# Side-chain changes in a minibinder designed against SulA

The starting design was a 73-residue minibinder directed at the SOS cell division inhibitor SulA from *Saccharophagus degradans*. All structures and effects on binding described here came from computation, not experiment.

Target sequence: MAAQLSLLAALPETKPSNAGITEIILSEFGDDQSAILLPMLAHLTNKCNDRWLTWIAPTGISKTLLQEYGFNLSRLRLIHPSKTIGKTGALLWDALANGCSHTVVCTAHDLTDQDCRQLESAAIQGNTRGLLLRNRQAQ

Starting binder: MKKLKVKLIDFDGNIIEEEIPLEYLSEEEFRKLMKKYLLKGLEIIDAAREKGRPEVPIEINGRVITRIRRSPN

In silico complex, binder last:
Amino acid sequence: MAAQLSLLAALPETKPSNAGITEIILSEFGDDQSAILLPMLAHLTNKCNDRWLTWIAPTGISKTLLQEYGFNLSRLRLIHPSKTIGKTGALLWDALANGCSHTVVCTAHDLTDQDCRQLESAAIQGNTRGLLLRNRQAQ
Amino acid sequence: MKKLKVKLIDFDGNIIEEEIPLEYLSEEEFRKLMKKYLLKGLEIIDAAREKGRPEVPIEINGRVITRIRRSPN
């Protein structure tokens, strides 16, 4: 009896997880819509010391701009793919699933709902928050 | 007279909003305001991950400028 209670108490306590795919849909507000997100992303690079924020296919940013917004550059990884990430984005899938990042940011393009379901599974596997940046077509 | 009004409604219907006269809104203050509301939106979505597909709109002067939502699963 006491040993079973001790074993139950030793089970990992699971806190609410932010793992999964979150879409951030930007309405037209100007040409550099991703800049509105930089203060939040900078905060995320400073929030955790043991994993990366990985940003795939970033646009409109520079090292100077990132420093101005207070990014922790030692915890930020920028990946510039030579081709589009495509519908399922094998690079995006791997980044979400491999557990090396607390957050993966990708400037979204033509991802279907099925693509997003596959990416959701990858994010849960890696315990990763996936942030997809999209423009709403109904602009 | 001109104001920046930023508004967010959480999943429970609570309204979080602020008004700042544009005369007093520096670029740094705008950045802090957007950081605050975007992080709050992420927090709301994270807490509601088991509740289907909620969406958290963020408005400036009555115009939705950002929507944060769960992807379908």

The binder sat on SulA through a helix and a strand. Its first helix laid Met34, Leu38, Leu39 and Leu42 against a hydrophobic patch formed by the target's Ile36, Leu37 and Met40. On either side, binder Arg31 and Asp46 made salt bridges to target Glu68 and Arg129. The fourth strand and its tail paired backbone to backbone with the target, from Ser27 to Ile21.

Each mutant was compared with the parent sequence, the best design up to that point, and replaced it only if predicted to bind better.

## Arg31→Gln/Leu38→Gln

Arg31 lay against the target's Pro39, Glu68 and Tyr69, forming a salt bridge and a hydrogen bond, while Leu38 rested on Leu37 and Met40. The double change was predicted to weaken binding severely, and no reliable complex emerged. Losing the charge pair, placing an amide on the hydrophobic patch, or both could have been responsible.

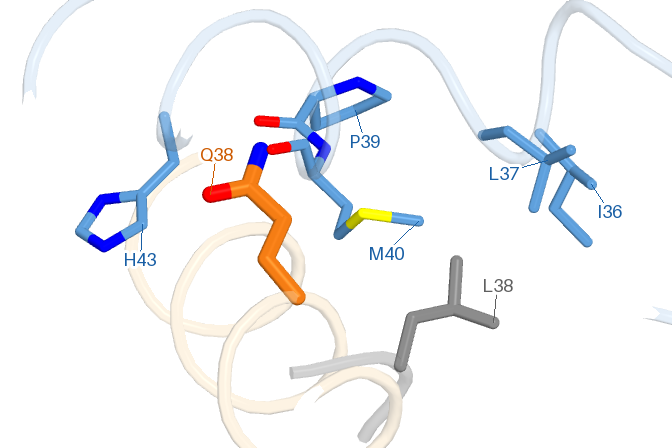
Leu38→Gln, laid onto the parent's pose near target Ile36, Leu37 and Met40, with the old side chain gray, the new one orange and target residues blue. Dashes in these pictures mark polar contacts in a single prediction; some don't hold up in repeat predictions, and the text doesn't count them.

## Ile45→Val

Ile45, in the binder's helix, only grazed the target's Thr22. Valine was expected to enhance affinity greatly, and this mutant became the parent sequence. Val45 remained just as peripheral, but binder Thr66 gained a hydrogen bond to the backbone of target Ile25, while Ile65 left target Phe29. The smaller side chain may have let helix and strand settle differently, since its own contacts did not explain the gain.

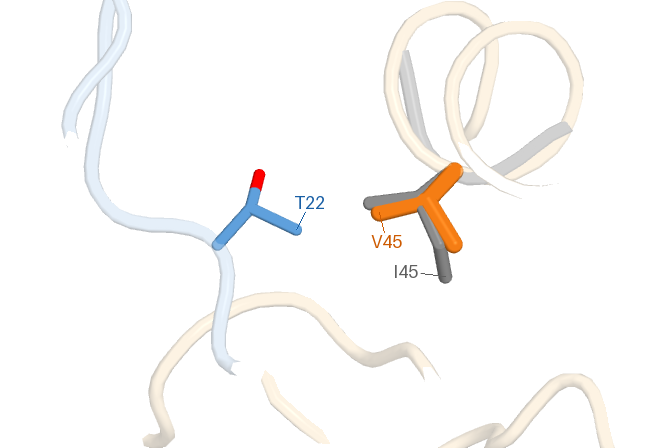
Ile45→Val beside target Thr22.

## Lys35→Glu/Leu39→Gln

Both helix residues touched the target's His43, with Lys35 also reaching Pro39 and Leu39 reaching Met40. This mutant was a far poorer predicted binder and was discarded. It had no dependable placement on the target, so the charge reversal and the loss of a hydrophobic side chain could not be told apart.

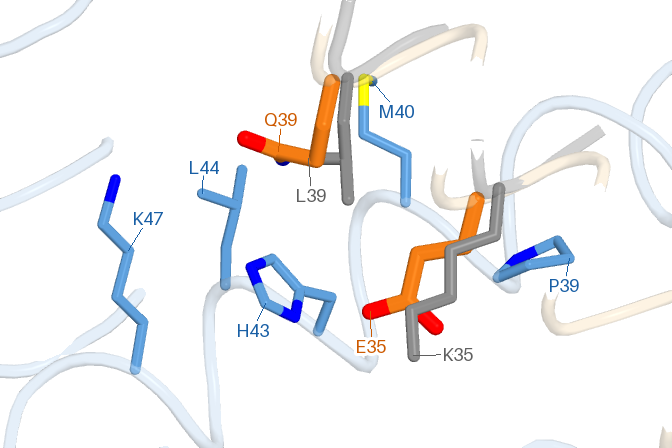
Lys35→Glu/Leu39→Gln near target Pro39, Met40, His43 and Lys47.

## Leu38→Ile/Lys51→Gln

Leu38 contacted target Leu37 and Met40, whereas Lys51 sat in a loop with no lasting target contact. Predicted binding was essentially unchanged, and the parent sequence stood. Ile38 kept Met40 but lost Leu37, and Gln51 stayed clear of the target. New packing by binder Phe30, Ile65 and Thr66 may have offset this loss and that of the Thr66 hydrogen bond.

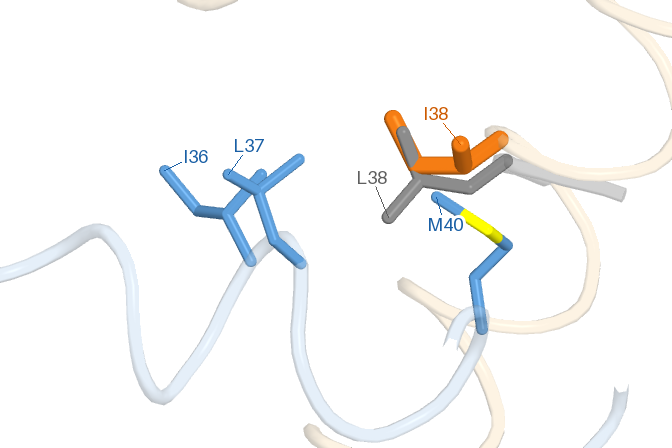
Leu38→Ile with target Ile36, Leu37 and Met40.

## Ile65→His/Arg70→Gly

On the binder's strand, Ile65 paired with the backbone of target Ser27. Arg70 hydrogen-bonded to the Ala19 backbone and formed a salt bridge with Glu120. The modelled interface deteriorated sharply, and neither change was kept. The binder adopted a different pose, with His65 disengaged and Gly70 just brushing target Asp32 and Leu65. Altering both ends of the strand together probably undid its pairing.

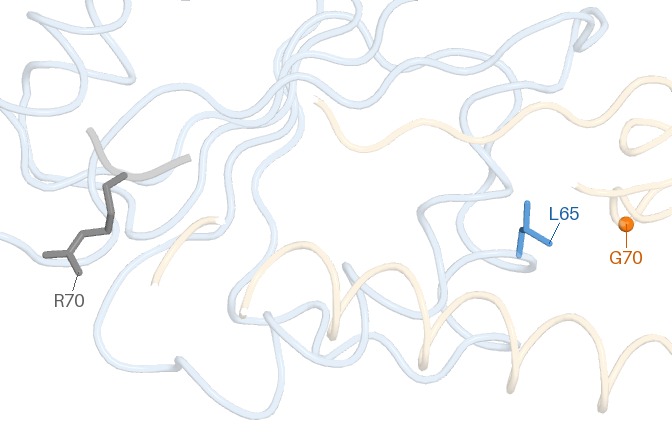
Arg70→Gly near target Leu65, with the parent laid onto the new pose.

## Leu39→Asp/Arg70→Lys

Leu39 covered the target's Met40 and His43, and Arg70 held Ala19 and Glu120. Together the changes were expected to reduce affinity greatly, so they were dropped. In a shifted pose, Asp39 gained a hydrogen bond to His43 and a salt bridge to target Lys47 but left Met40, and Lys70 found no steady partner. The new polar contacts apparently did not repay what was lost.

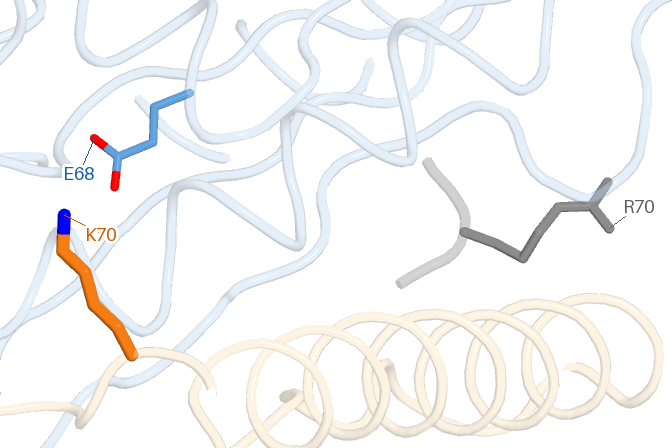
Arg70→Lys near target Glu68, with the parent laid onto the new pose.

## Leu38→Met/Leu39→His

These adjacent leucines shared the target's Met40, with Leu38 also on Leu37 and Leu39 on His43. The mutant was expected to bind about as well as the parent sequence, which was retained. Met38 lay on Ile36 and Met40, while His39 stayed against His43 and hydrogen-bonded to Lys47. Position 39 could thus take a polar ring, at least beside methionine, perhaps because the ring still offered a packing surface.

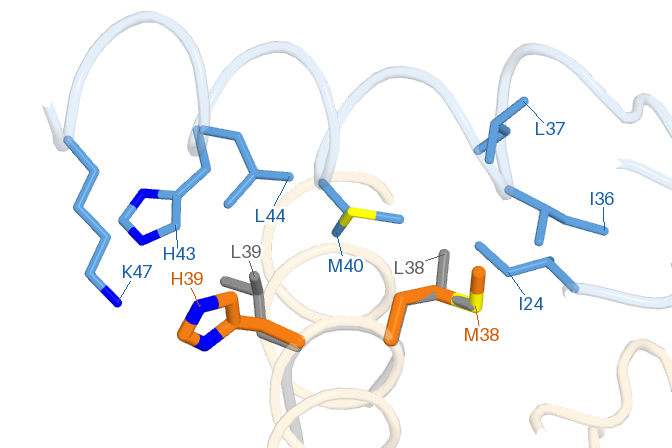
Leu38→Met/Leu39→His with target Ile36, Met40, His43 and Lys47.

## Thr66→Phe

Binder Thr66 hydrogen-bonded to the backbone of target Ile25. Phenylalanine made no appreciable difference to predicted binding and was not adopted. Its ring nestled against the target's Leu26, Ile36 and Leu37, apparently an even trade of a hydrogen bond for hydrophobic contact.

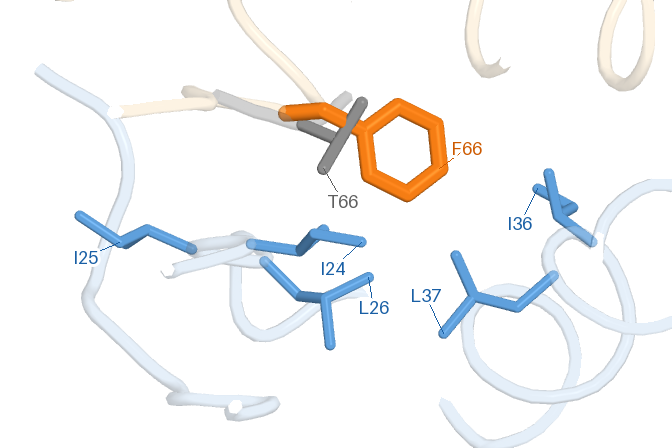
Thr66→Phe among target Ile25, Leu26, Ile36 and Leu37.

## Arg63→His

Arg63, early in the binder's fourth strand, leaned on the target's Phe29. With histidine there, the design was expected to be a much weaker binder and was set aside. His63 reached target Leu26, Ile36 and the Ser27 backbone, but the binder shifted, and its residues 65 to 67 lost their hydrogen bonds to Ser27 and Ile25. The disrupted pairing probably outweighed the local gains.

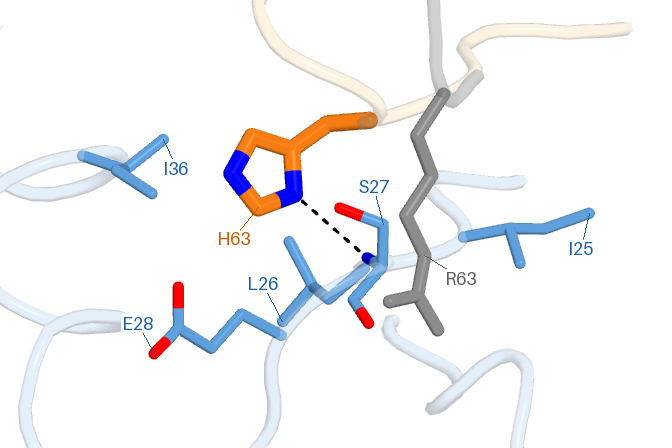
Arg63→His near target Leu26, Ser27 and Ile36, with the parent laid onto the new pose.

## Glu50→Asp/Ile68→Leu

Glu50 made no steady target contact, and Ile68 only skimmed target Thr22, Glu23 and Ile24. The modelled interface improved, and both changes entered the parent sequence. Leu68 now packed against Ile24, while Asp50 remained uninvolved. Binder Ile65 added a hydrogen bond to Ser27, and Asn73 met Glu120. Leucine, which branches farther from the backbone, may have reached Ile24 more easily, although its effect was not isolated.

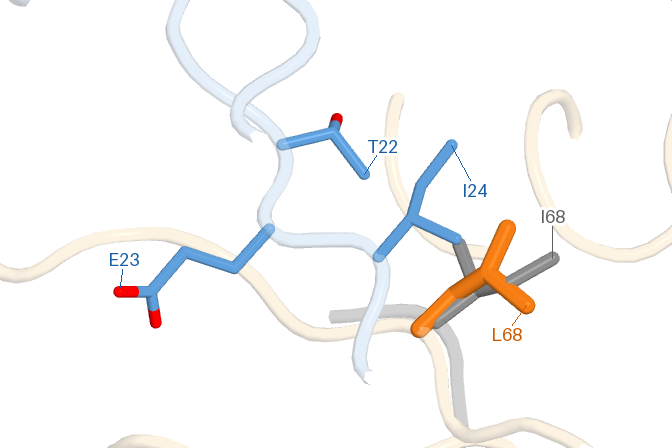
Ile68→Leu beside target Thr22, Glu23 and Ile24.

## Asn73→Asp

The binder's last residue, Asn73, rested against target Glu120. Aspartate was predicted to weaken binding and was not kept. It gave up Glu120, and its backbone hydrogen-bonded to target Arg117 instead. Repulsion between the two carboxylates was a plausible cause.

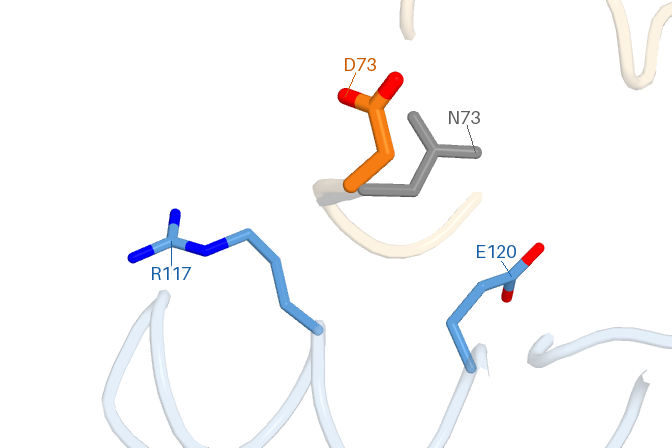
Asn73→Asp near target Arg117 and Glu120.

## Arg31→Glu/Met34→Phe

Arg31 formed its salt bridge with target Glu68 and lay on Pro39 and Tyr69, while Met34 made only glancing contact with Ile36. A large drop in affinity was expected for this mutant, leaving the parent sequence in place. Phe34 packed on Ile36 and Glu31 kept Pro39 and Tyr69, but the salt bridge vanished, as did hydrogen bonds from binder Ile65 and Thr66. Placing an acid near Glu68 was the likelier culprit, though the bulkier ring could have contributed.

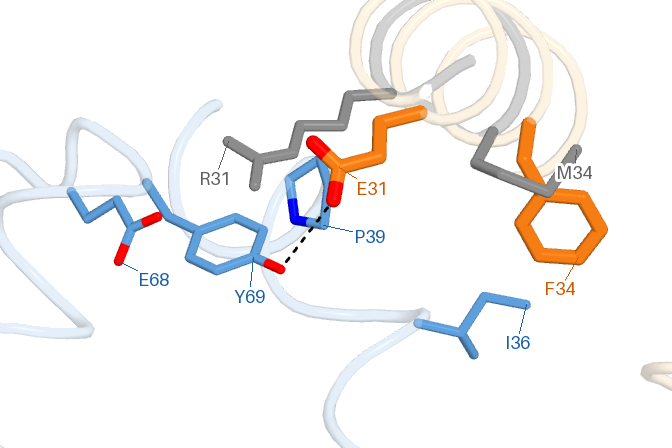
Arg31→Glu/Met34→Phe with target Ile36, Pro39, Glu68 and Tyr69.

## Arg53→Tyr/Leu68→Asn

Arg53 reached from a loop to form a salt bridge with target Glu23, and Leu68 sat on Ile24. The result was a markedly poorer predicted binder, and it was abandoned. Neither new side chain held the target, the pose moved, and hydrogen bonds to Ser27 and Ile25 disappeared. Both the charge pair and the hydrophobic contact may have been bracing the paired strands.

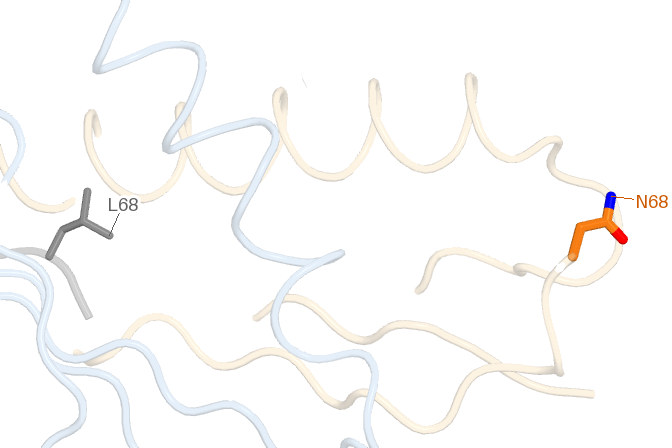
Leu68→Asn, with the parent laid onto the new pose and no target residue near enough to draw.

## Leu38→Arg

Leu38 still occupied the patch at target Leu37 and Met40. Arginine alone was predicted to weaken binding drastically and was rejected. No credible pose was found, probably because a long, charged side chain could not be buried there. This fitted the earlier mutants, in which isoleucine and methionine were tolerated and the glutamine-containing one lost its pose.

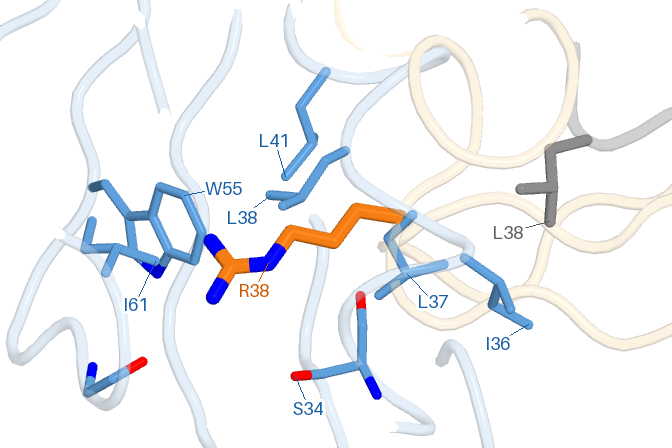
Leu38→Arg, laid onto the parent's pose near target Ile36, Leu37, Leu38 and Trp55.

## Leu42→Met/Ile65→Leu

Leu42 touched target Met40, and Ile65 was hydrogen-bonded through its backbone to Ser27. The modelled interface deteriorated substantially, so the parent sequence was unchanged. Met42 extended to target Arg129 and Leu131, but Leu65 came away from the target and binder Leu68 lost Ile24. As with histidine earlier, replacing Ile65 coincided with lost pairing, suggesting that its β-branched side chain helped to hold the strand.

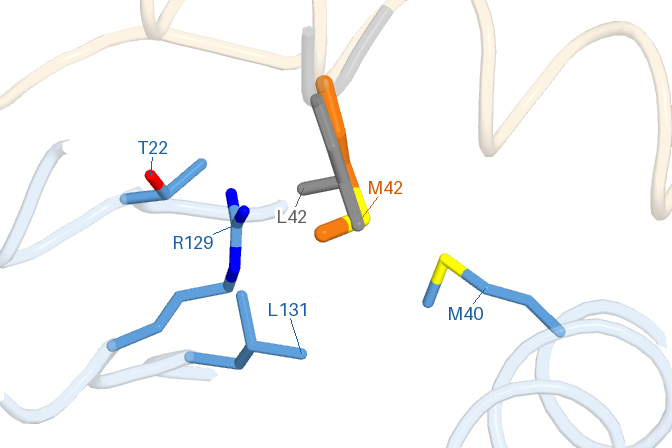
Leu42→Met with target Thr22, Met40, Arg129 and Leu131.

## Pro57→Val

Pro57 lay in the binder's third strand, without steady target contact. Valine was expected to enhance affinity and was carried forward. It made no contact either, but binder Phe30, Met34 and Arg31 gained contacts with target Ala35, Ile36 and the Glu68 backbone, respectively, while Ile65 lost a hydrogen bond. Valine suits a β-strand better than proline and may have steadied the binder's fold.

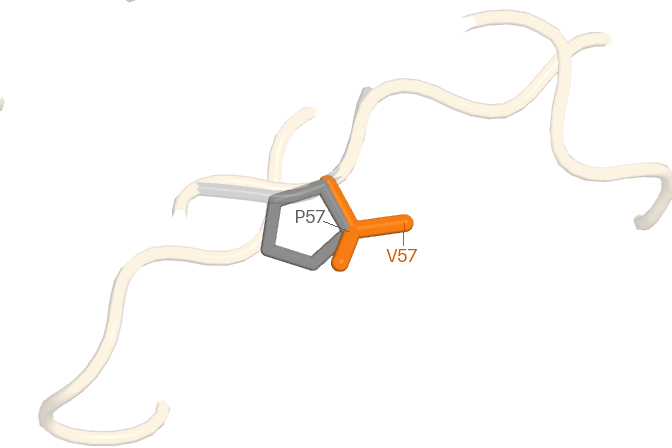
Pro57→Val, with no target residue near enough to draw.

## Arg63→Pro

By now Arg63 was only lightly in touch with target Phe29. Proline was expected to give a far weaker binder and was not retained. Pro63 touched Phe29 just as lightly, but the pose slid, separating binder Phe30 from Ala35 and Ile65 from Ile36. Since histidine had also displaced the binder, Arg63 probably helped to position the strand.

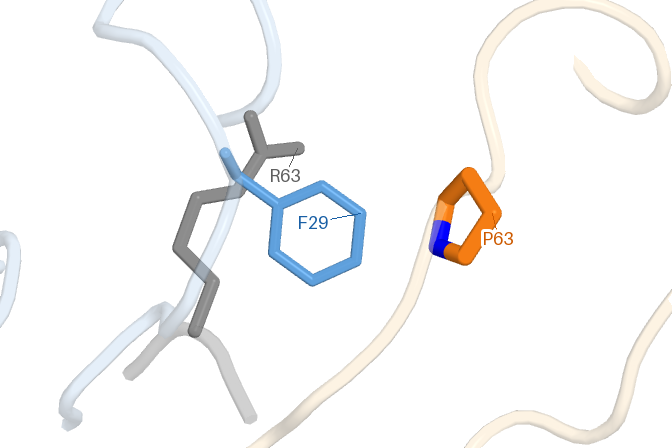
Arg63→Pro near target Phe29, with the parent laid onto the new pose.

## Phe11→Pro/Leu38→Met

Phe11 sat in a loop with no persistent target contact, and Leu38 now spanned target Ile36, Leu37 and Met40. The pair was predicted to strengthen binding and became part of the parent sequence. Met38 kept Ile36 and Met40, Pro11 stayed off the target, and binder Arg69 stopped packing on Glu23. These contacts did not account for the gain. Proline may have stiffened the loop, but neither change was tested alone.

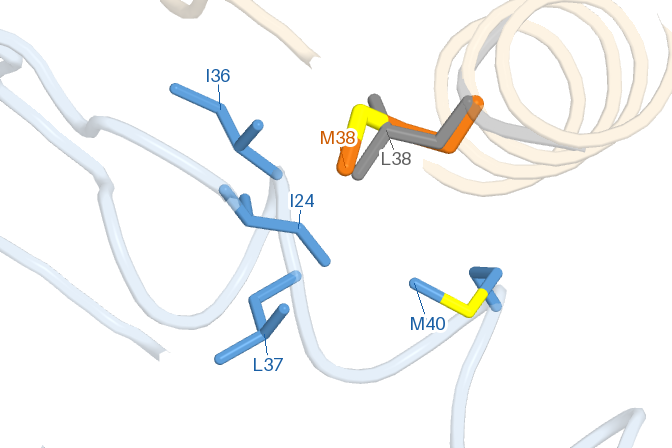
Leu38→Met with target Ile24, Ile36, Leu37 and Met40.

## Phe30→Leu/Arg70→Lys

Phe30 rested on target Ala35, while Arg70 bound the Ala19 and Ile21 backbones and the Glu120 side chain. Predicted binding stayed about level, and the parent sequence was kept. Leu30 lost its contact, and Lys70 hydrogen-bonded to target Thr22 instead of arginine's partners. Lysine was therefore tolerable here, which pointed to Asp39 as the likelier problem in Leu39→Asp/Arg70→Lys.

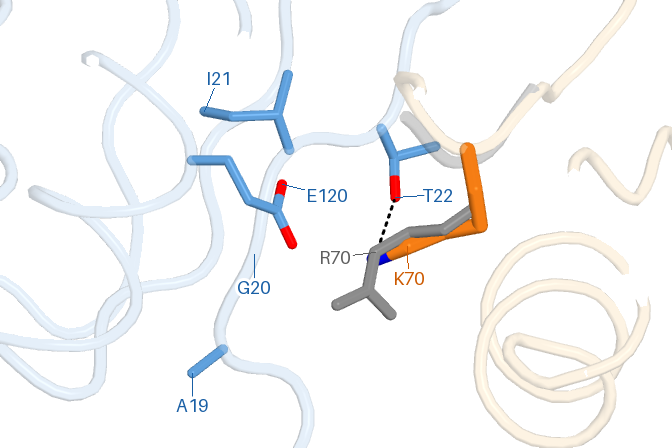
Arg70→Lys among target Ala19, Ile21, Thr22 and Glu120.

## The final design and what SulA favors

The best design carried Phe11→Pro, Leu38→Met, Ile45→Val, Glu50→Asp, Pro57→Val and Ile68→Leu. It had a confidently modelled interface and was a far better predicted binder than the starting design.

Final binder: MKKLKVKLIDPDGNIIEEEIPLEYLSEEEFRKLMKKYMLKGLEIVDAARDKGRPEVVIEINGRVITRLRRSPN

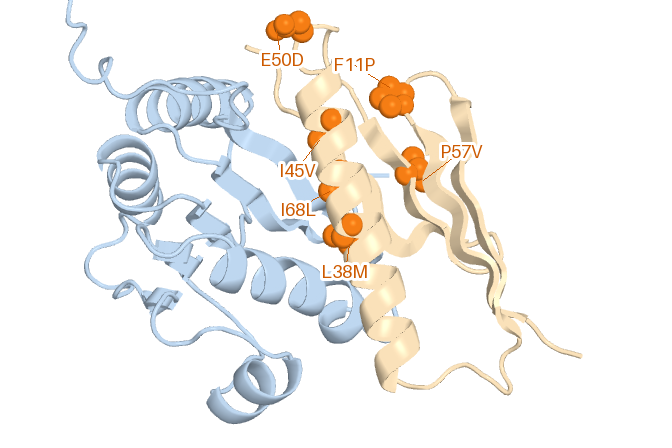
The final complex, with the target pale blue, the binder pale orange and side chains that differ from the start as orange spheres.

The predictions favored a helix that covers the target's Ile36 and Met40 with hydrophobic side chains: methionine, leucine or isoleucine at binder position 38, supported by Met34 and Leu42. Position 39 suited leucine, or histidine alongside Met38. At the margins, the best design kept Arg31 opposite target Glu68, Lys35 against Pro39 and His43, and Asp46 opposite Arg129.

They also favored unbroken backbone pairing with target residues 21 to 27, with Arg63 and Ile65 preserved, leucine at 68 against Ile24, and arginine or lysine at 70. Valines at 45 and 57 improved predicted binding despite making little or no target contact.

The features to avoid were arginine at 38, an acid at 73 near Glu120, and histidine or proline at 63. On the weaker evidence of paired changes, the predictions also disfavored glutamine or an acid at 31 or 39, glutamine at 38 and asparagine at 68. New contacts did not rescue mutants whose strand pairing came apart.